Researcher: The starting design is an 89-residue minibinder against a Streptomyces anti-sigma factor, possibly just one domain of it.

Target sequence: MENAEIIIKLNPDEAMVLSDWLERVQMTDLSRLVDDEAVWAPIRRLAGTLDKSLPGIFAADYGERLSSARRRLRPASGDAANDHATSD

Starting binder: GSIEFLSENEVLVQIRFKKGATEEEIFAKVEAAMREVLNLADDKKRASLRRSYRKALEELKKALARMESAGIALDEPFIITFRLRLSPN

This is the structural model for those sequences.
Amino acid sequence: MENAEIIIKLNPDEAMVLSDWLERVQMTDLSRLVDDEAVWAPIRRLAGTLDKSLPGIFAADYGERLSSARRRLRPASGDAANDHATSD
Amino acid sequence: GSIEFLSENEVLVQIRFKKGATEEEIFAKVEAAMREVLNLADDKKRASLRRSYRKALEELKKALARMESAGIALDEPFIITFRLRLSPN
């Protein structure tokens, strides 16, 4: 179908971390990296969807929520190192 | 509270509180007002809204902490005013 949509599922931690990074991306001068302005349309759509879906972006404890989400997503150092060495 | 777009790059948000409002009540109403601003804001301005709000929120936290330290009670009705920038920088 020409109107088919692609669905991306993120858990709340992934959504929180990504939403924060997308804010930074949109507020950073990336003219030397971006070769076509079309990329900003999907970036704004994704960031907007996350902003409207996430409860914590205006919370007083935003920084604590973001730090916790980052902590839960980072692999334990032993696990990450071992997995990376054997996966090709 | 009231939301007034002063220009395409600036919004004024005013939130009224009864005397004796707790910090929990203050932050809850501020967050709700910002949800309304988010829904009204242009897609291109949303990131700058988030950044401007976080700076303003930190200043509010500092102001409330200073009042507590000085023994200044919130025993009259008051208004919190946010003047937020919607520009990319």

How does it sit?

Modeller: All structures and effects on binding here are computed, not measured. Two binder helices form the interface. On helix 1, Glu31, Met34, Arg35 and Leu38 gather around the target's loop residue Phe58, joined by Tyr53 from helix 2. Helix 2 also brings Arg50 and Arg54 to the target's acidic Glu23, with Arg50 reaching target Asp51 too, and lies across target Met27.

Researcher: What does R50H/R51H/K61V do?

Modeller: Predicted affinity falls sharply. Binder Arg50 forms salt bridges with target Glu23 and Asp51 and hydrogen bonds with Tyr62 and the Ser19 backbone; the shorter, mostly neutral histidine makes none of these. Binder His51 leaves target Met27, and Val61 loses lysine's hold on target Ala60. Lost charge pairing is a likely cause, though no mutation is isolated.

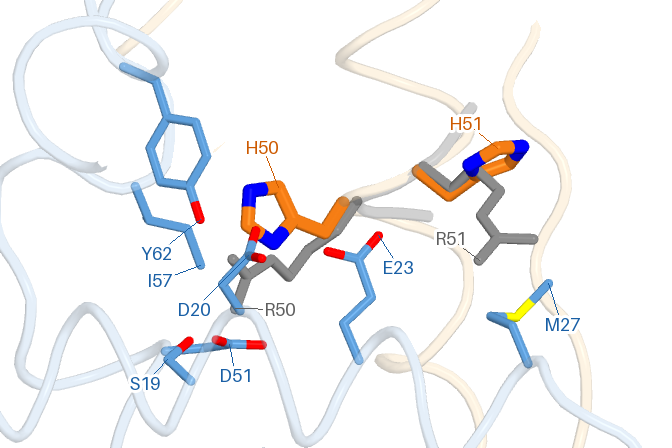
R50H/R51H near target Glu23, Met27 and Asp51, with old side chains gray, new ones orange and target residues blue. Throughout, dashed lines are the polar contacts of just the one model drawn; the text goes by what most predictions agree on, which may be fewer bonds.

Researcher: And E68P/G71N?

Modeller: The pair is predicted to be harmless, without improving on the parent, the best design so far. Binder positions 68, in helix 2, and 71, in a loop, have no lasting target contact before or after. Neither mutation is kept.

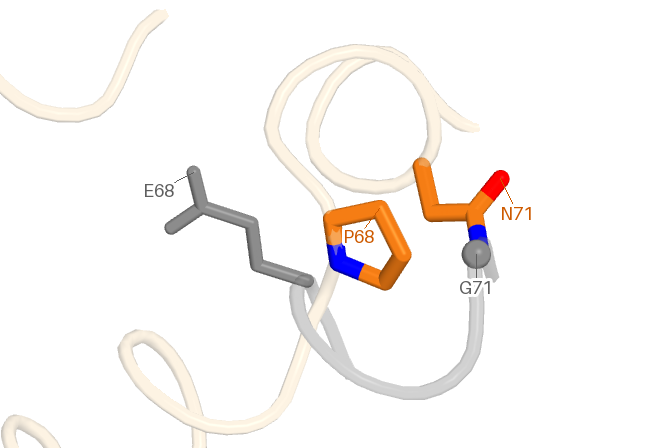
E68P/G71N, with no target residue near enough to draw.

Researcher: What about K44Q/R54F, in helix 2?

Modeller: It comes out behind in the prediction. Binder Gln44 gains a hydrogen bond to target Arg44, and Phe54 still touches target Tyr62. However, target Glu23 loses its salt bridges to both binder positions 54 and 50, which may leave that acid poorly compensated.

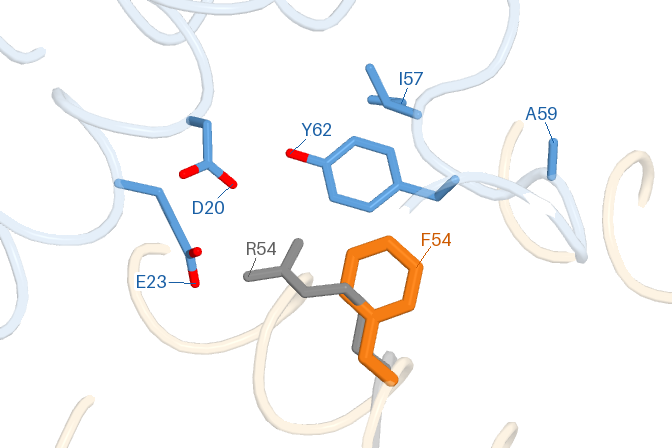
R54F beside target Glu23 and Tyr62.

Researcher: How does F27W/R35M, in helix 1, fare?

Modeller: Predicted affinity holds steady, so the parent stays. Binder Trp27 meets target Ala60 as phenylalanine does. Methionine gives up binder Arg35's hydrogen bonds to the target backbone at Asp51, Leu54 and Pro55 but stays against Phe58, suggesting those bonds are dispensable.

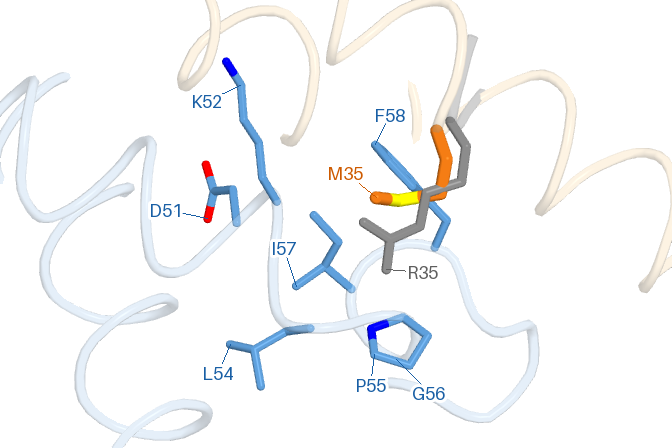
R35M with target Asp51, Leu54, Pro55 and Phe58.

Researcher: And F27N/D43E/K44I?

Modeller: That is expected to hurt badly. Binder Ile44 loses touch with target Arg44, while Glu43 settles against it. Binder Asn27 still reaches target Ala60, but replacing a large hydrophobic ring with a small amide might weaken the binder's own packing. The contacts alone don't explain so large a drop.

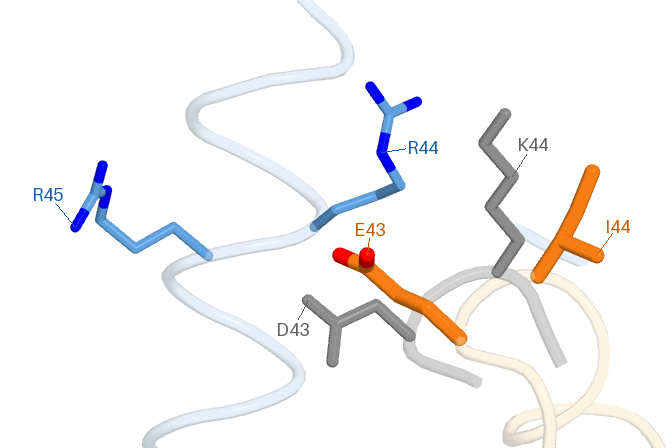
D43E/K44I near target Arg44 and Arg45.

Researcher: What happens with R50Y/P88V?

Modeller: It is predicted to destabilize the complex. Binder Tyr50 lies against target Glu23, Ile57 and Phe58 and hydrogen-bonds to Asp51, but cannot replace arginine's salt bridges. In the binder's tail, Val88 loses only proline's faint contact with target Met27. Charge at position 50 again looks important.

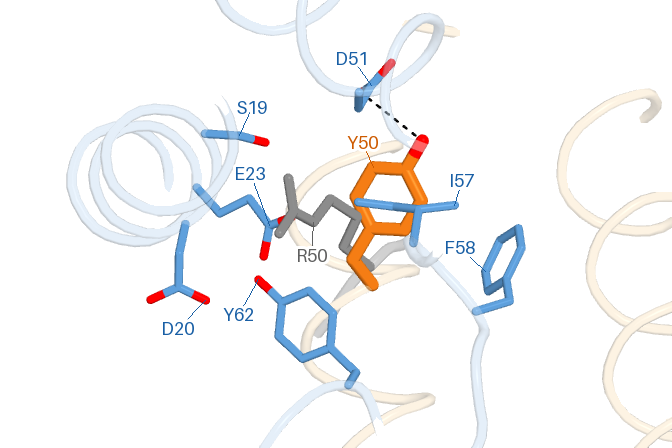
R50Y among target Glu23, Asp51, Ile57 and Phe58.

Researcher: And M34F/R51P?

Modeller: This design lands far behind in the prediction. Binder Phe34 keeps methionine's contact with target Phe58, while position 51 shifts from target Met27 to Glu23. Proline lacks the backbone hydrogen a helix needs, so it may distort helix 2. The bulkier Phe34 could also contribute, since helix 1 loses contacts with target Ala59 and Ala60.

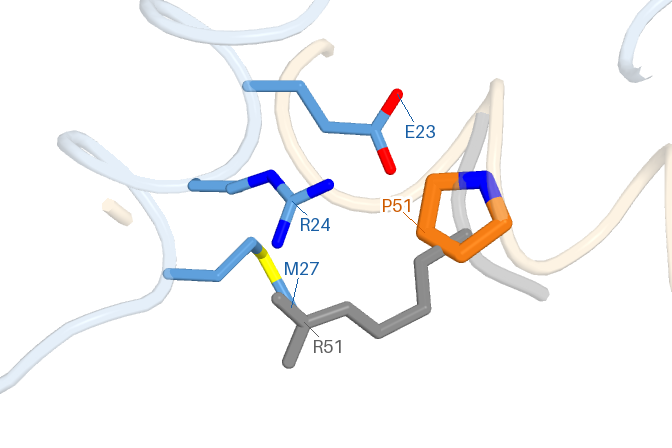
R51P near target Glu23, Arg24 and Met27.

Researcher: What about R46I/R50K/R51Q?

Modeller: Predicted affinity rises, and this becomes the parent. Binder Arg46 sits near the likewise positive target Lys52; isoleucine removes that pairing and rests against target Asp51. Binder Lys50 keeps the salt bridges to target Glu23 and Asp51 and hydrogen-bonds to Ser19. Binder Gln51 touches target Glu23 as well as Met27. Less repulsion with the salt bridges preserved is a plausible explanation, but the mutations share the credit.

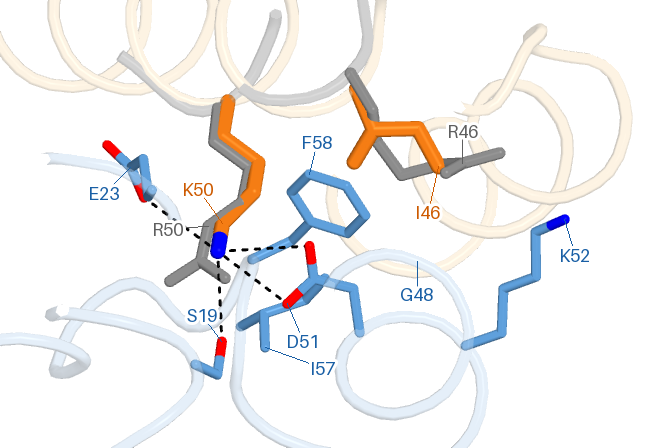
R46I/R50K with target Ser19, Glu23, Asp51 and Lys52.

Researcher: From that parent, what does E31Q/R35D/L57Y do?

Modeller: It is predicted to be very harmful. Binder Asp35 loses arginine's hydrogen bonds and puts negative charge near target Asp51 and backbone carbonyls, probably a poor match. Binder Gln31 and Tyr57 gain bonds to the target backbone at Pro55 and Ala60, but binder Tyr53 and Lys61 lose theirs at Phe58 and Ala60, perhaps through crowding by the new ring.

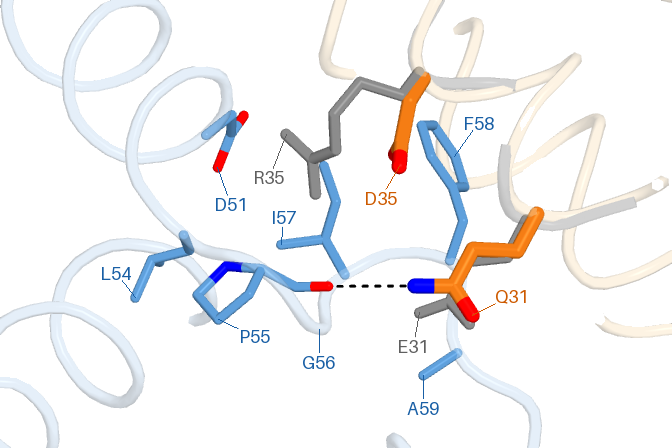
E31Q/R35D beside target Asp51, Pro55, Phe58 and Ala59.

Researcher: And L38F/Q51V?

Modeller: Predicted affinity drops steeply. Binder Phe38 trades leucine's contact with target Lys52 for Ile57, and Val51 no longer reaches target Met27. The ring may be too bulky here, and valine's branched side chain suits a helix less well than glutamine; either could be responsible.

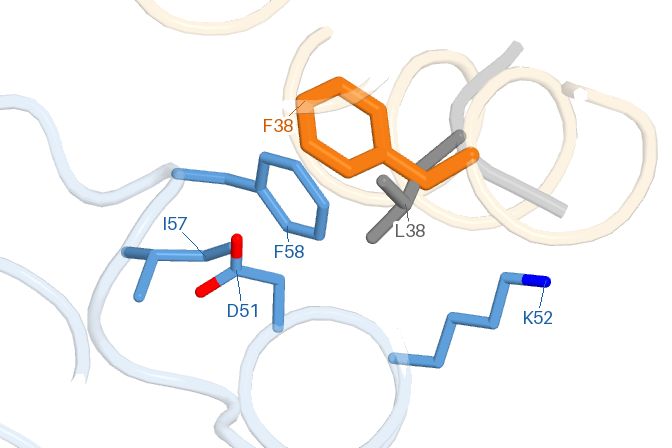
L38F among target Asp51, Lys52, Ile57 and Phe58.

Researcher: How about M34L/R35W/R54F?

Modeller: It comes out far behind, and the prediction cannot place the binder reliably, so the new contacts are unknown. In the parent, binder Met34 touches target Phe58, Arg35 bonds to the target backbone, and Arg54 pairs with target Glu23. Both designs carrying R54F fall behind, hinting that this salt bridge matters.

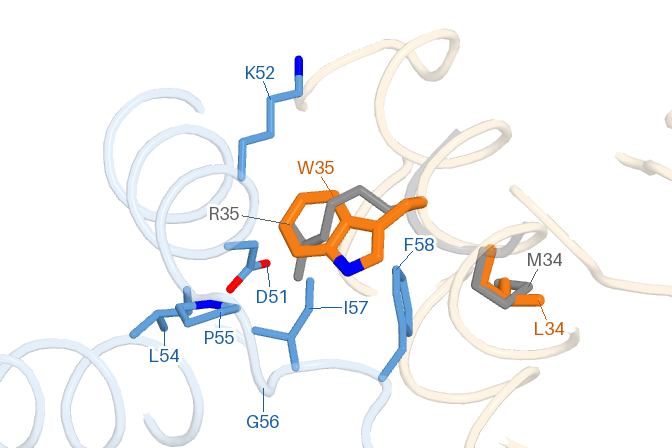
M34L/R35W with target Asp51, Leu54, Pro55 and Phe58.

Researcher: What about A41L/D42E, in the loop between the helices?

Modeller: The pair is expected to help and is carried forward. Neither original residue has a steady target contact; afterwards binder Leu41 only grazes target Lys52, and Glu42 remains free. Nearby, binder Asp43 gains contact with target Arg44, and binder Leu49 with target Phe58, although some other contacts go. The loop may adjust how helix 2 sits, but its own contacts explain little.

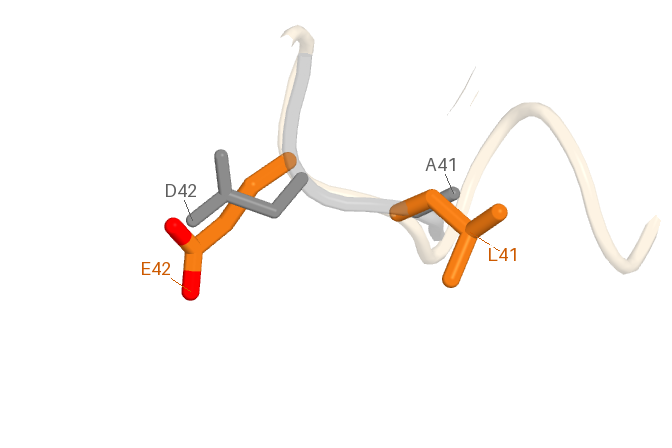
A41L/D42E, with no target residue within drawing range.

Researcher: And D43Q/K50S/Q51N on this parent?

Modeller: It is predicted to destabilize the complex severely, with no trustworthy placement to read contacts from. Neutral Gln43 and Ser50 in the binder cannot form the parent's salt bridges, from Asp43 to target Lys52 and from Lys50 to target Glu23 and Asp51. That loss probably matters, though the shorter binder Asn51 may also struggle to reach target Met27.

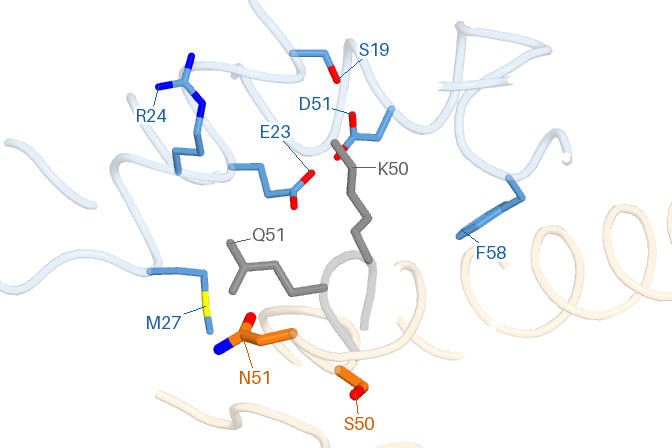
K50S/Q51N laid onto the parent's pose, near target Ser19, Glu23, Met27 and Asp51.

Researcher: What does M34I/Q51Y/P88L give?

Modeller: Predicted affinity falls. Binder Ile34 stays against target Phe58, and Tyr51 and Leu88 both meet target Met27. But position 51 leaves target Glu23, while binder Ser48 and Leu49 lose target Met27 and Phe58, respectively. Extra bulk around Met27 may nudge helix 2 out of place.

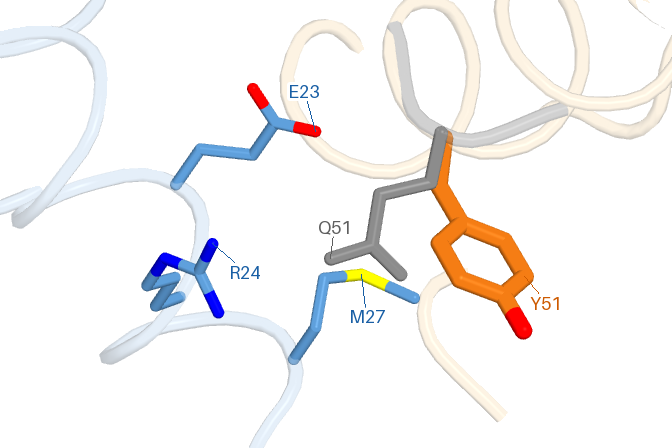
Q51Y beside target Glu23, Arg24 and Met27.

Researcher: And L38V/L49F?

Modeller: It runs level with the parent in the prediction and is not kept. The smaller binder Val38 loses target Lys52, but both it and Phe49 maintain contact with target Phe58. That hydrophobic patch seems to tolerate some redistribution of bulk.

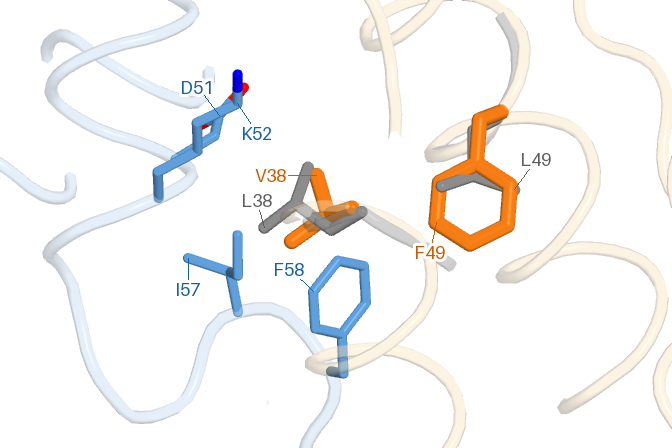
L38V/L49F near target Lys52 and Phe58.

Researcher: How does R35Q/L38V/S48A compare?

Modeller: These mutations are predicted to be harmless, but the parent stands. Binder Gln35 only brushes the target where arginine bonds to its backbone. Binder Val38 retains target Phe58, and Ala48 touches target Met27 as serine does, so the hydroxyl appears unnecessary.

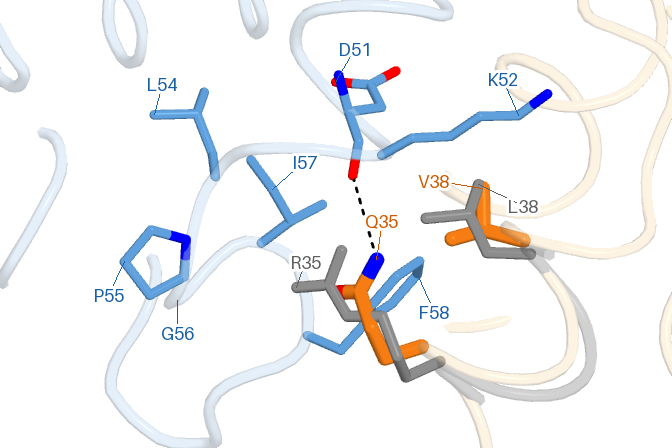
R35Q/L38V with target Asp51, Lys52, Leu54 and Phe58.

Researcher: And R35Q/L38V alone?

Modeller: Predicted affinity is essentially unchanged, and so the parent remains. Binder Gln35 bonds to the backbone of target Lys52 in place of Asp51 and Leu54, and Val38 touches target Lys52 and Phe58. Comparison with the previous design suggests S48A makes little difference.

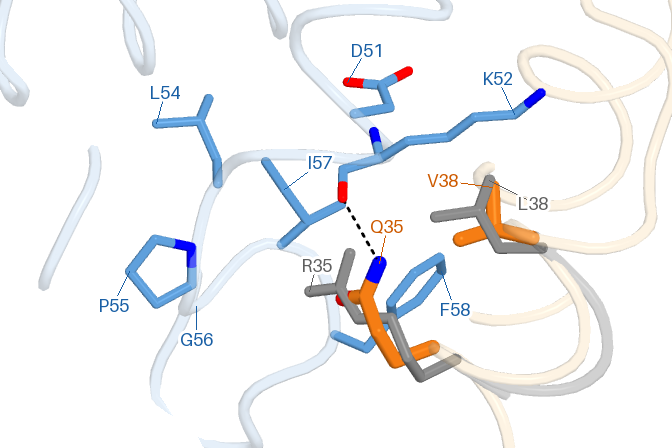
R35Q/L38V beside target Lys52 and Phe58.

Researcher: What about R35Q/L49F/A63K?

Modeller: It is expected neither to help nor to hurt, and is not adopted. Binder Gln35 again gives up arginine's backbone bonds, Phe49 takes over leucine's contact with target Phe58, and position 63 stays clear of the target as either alanine or lysine.

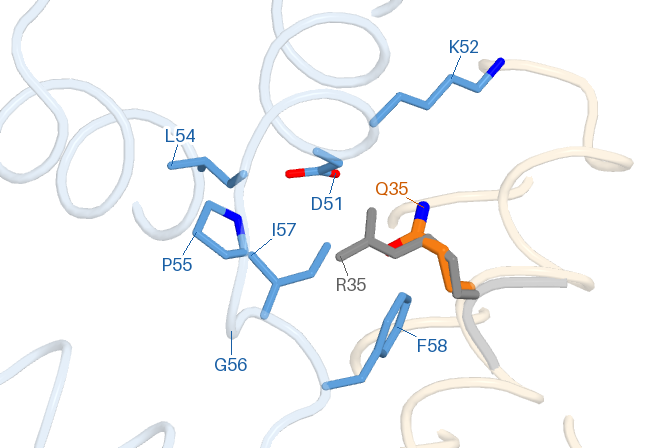
R35Q near target Asp51, Lys52, Leu54 and Phe58.

Researcher: Which design is best overall?

Modeller: The one carrying A41L/D42E/R46I/R50K/R51Q. It comes out far ahead of the start in the prediction, with a confidently modelled interface.

Final binder: GSIEFLSENEVLVQIRFKKGATEEEIFAKVEAAMREVLNLLEDKKIASLKQSYRKALEELKKALARMESAGIALDEPFIITFRLRLSPN

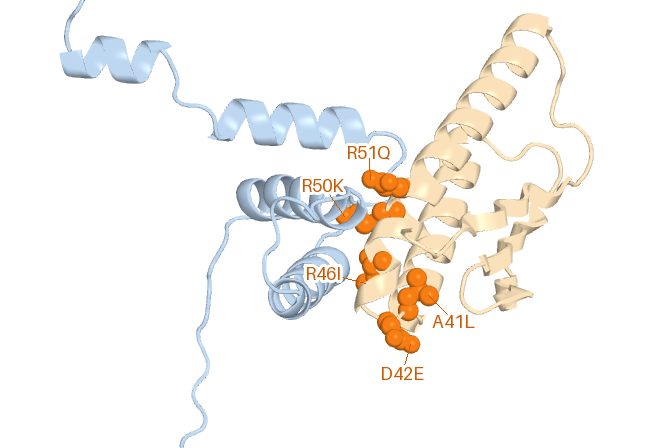
The final complex, with the target pale blue, the binder pale orange and side chains that differ from the start as orange spheres.

Researcher: So what does this target want from a binder?

Modeller: The predictions favor positive side chains at binder positions 50 and 54, facing the target's acidic patch of Glu23 and Asp51. Near target Lys52, they favor uncharged Ile46 alongside acidic Asp43. Target Phe58 is best surrounded by hydrophobic groups, here binder Met34, Leu38, Leu49 and Tyr53, with valine tolerated at 38 and phenylalanine at 49. Small residues at binder 47 and 48, plus Gln51, cover target Met27, while binder Phe27 and Lys61 meet target Ala60. The binder's connecting loop does better with Leu41 and Glu42 together.

The predictions argue against removing the charge at binder 50 or 54, putting proline in the contacting stretch of helix 2, or adding aromatic bulk at 34, 38 or 51. Position 35 accepts methionine or glutamine, whereas designs with aspartate or tryptophan there fall far behind. Because the mutations come in groups, these preferences for individual positions remain inferences.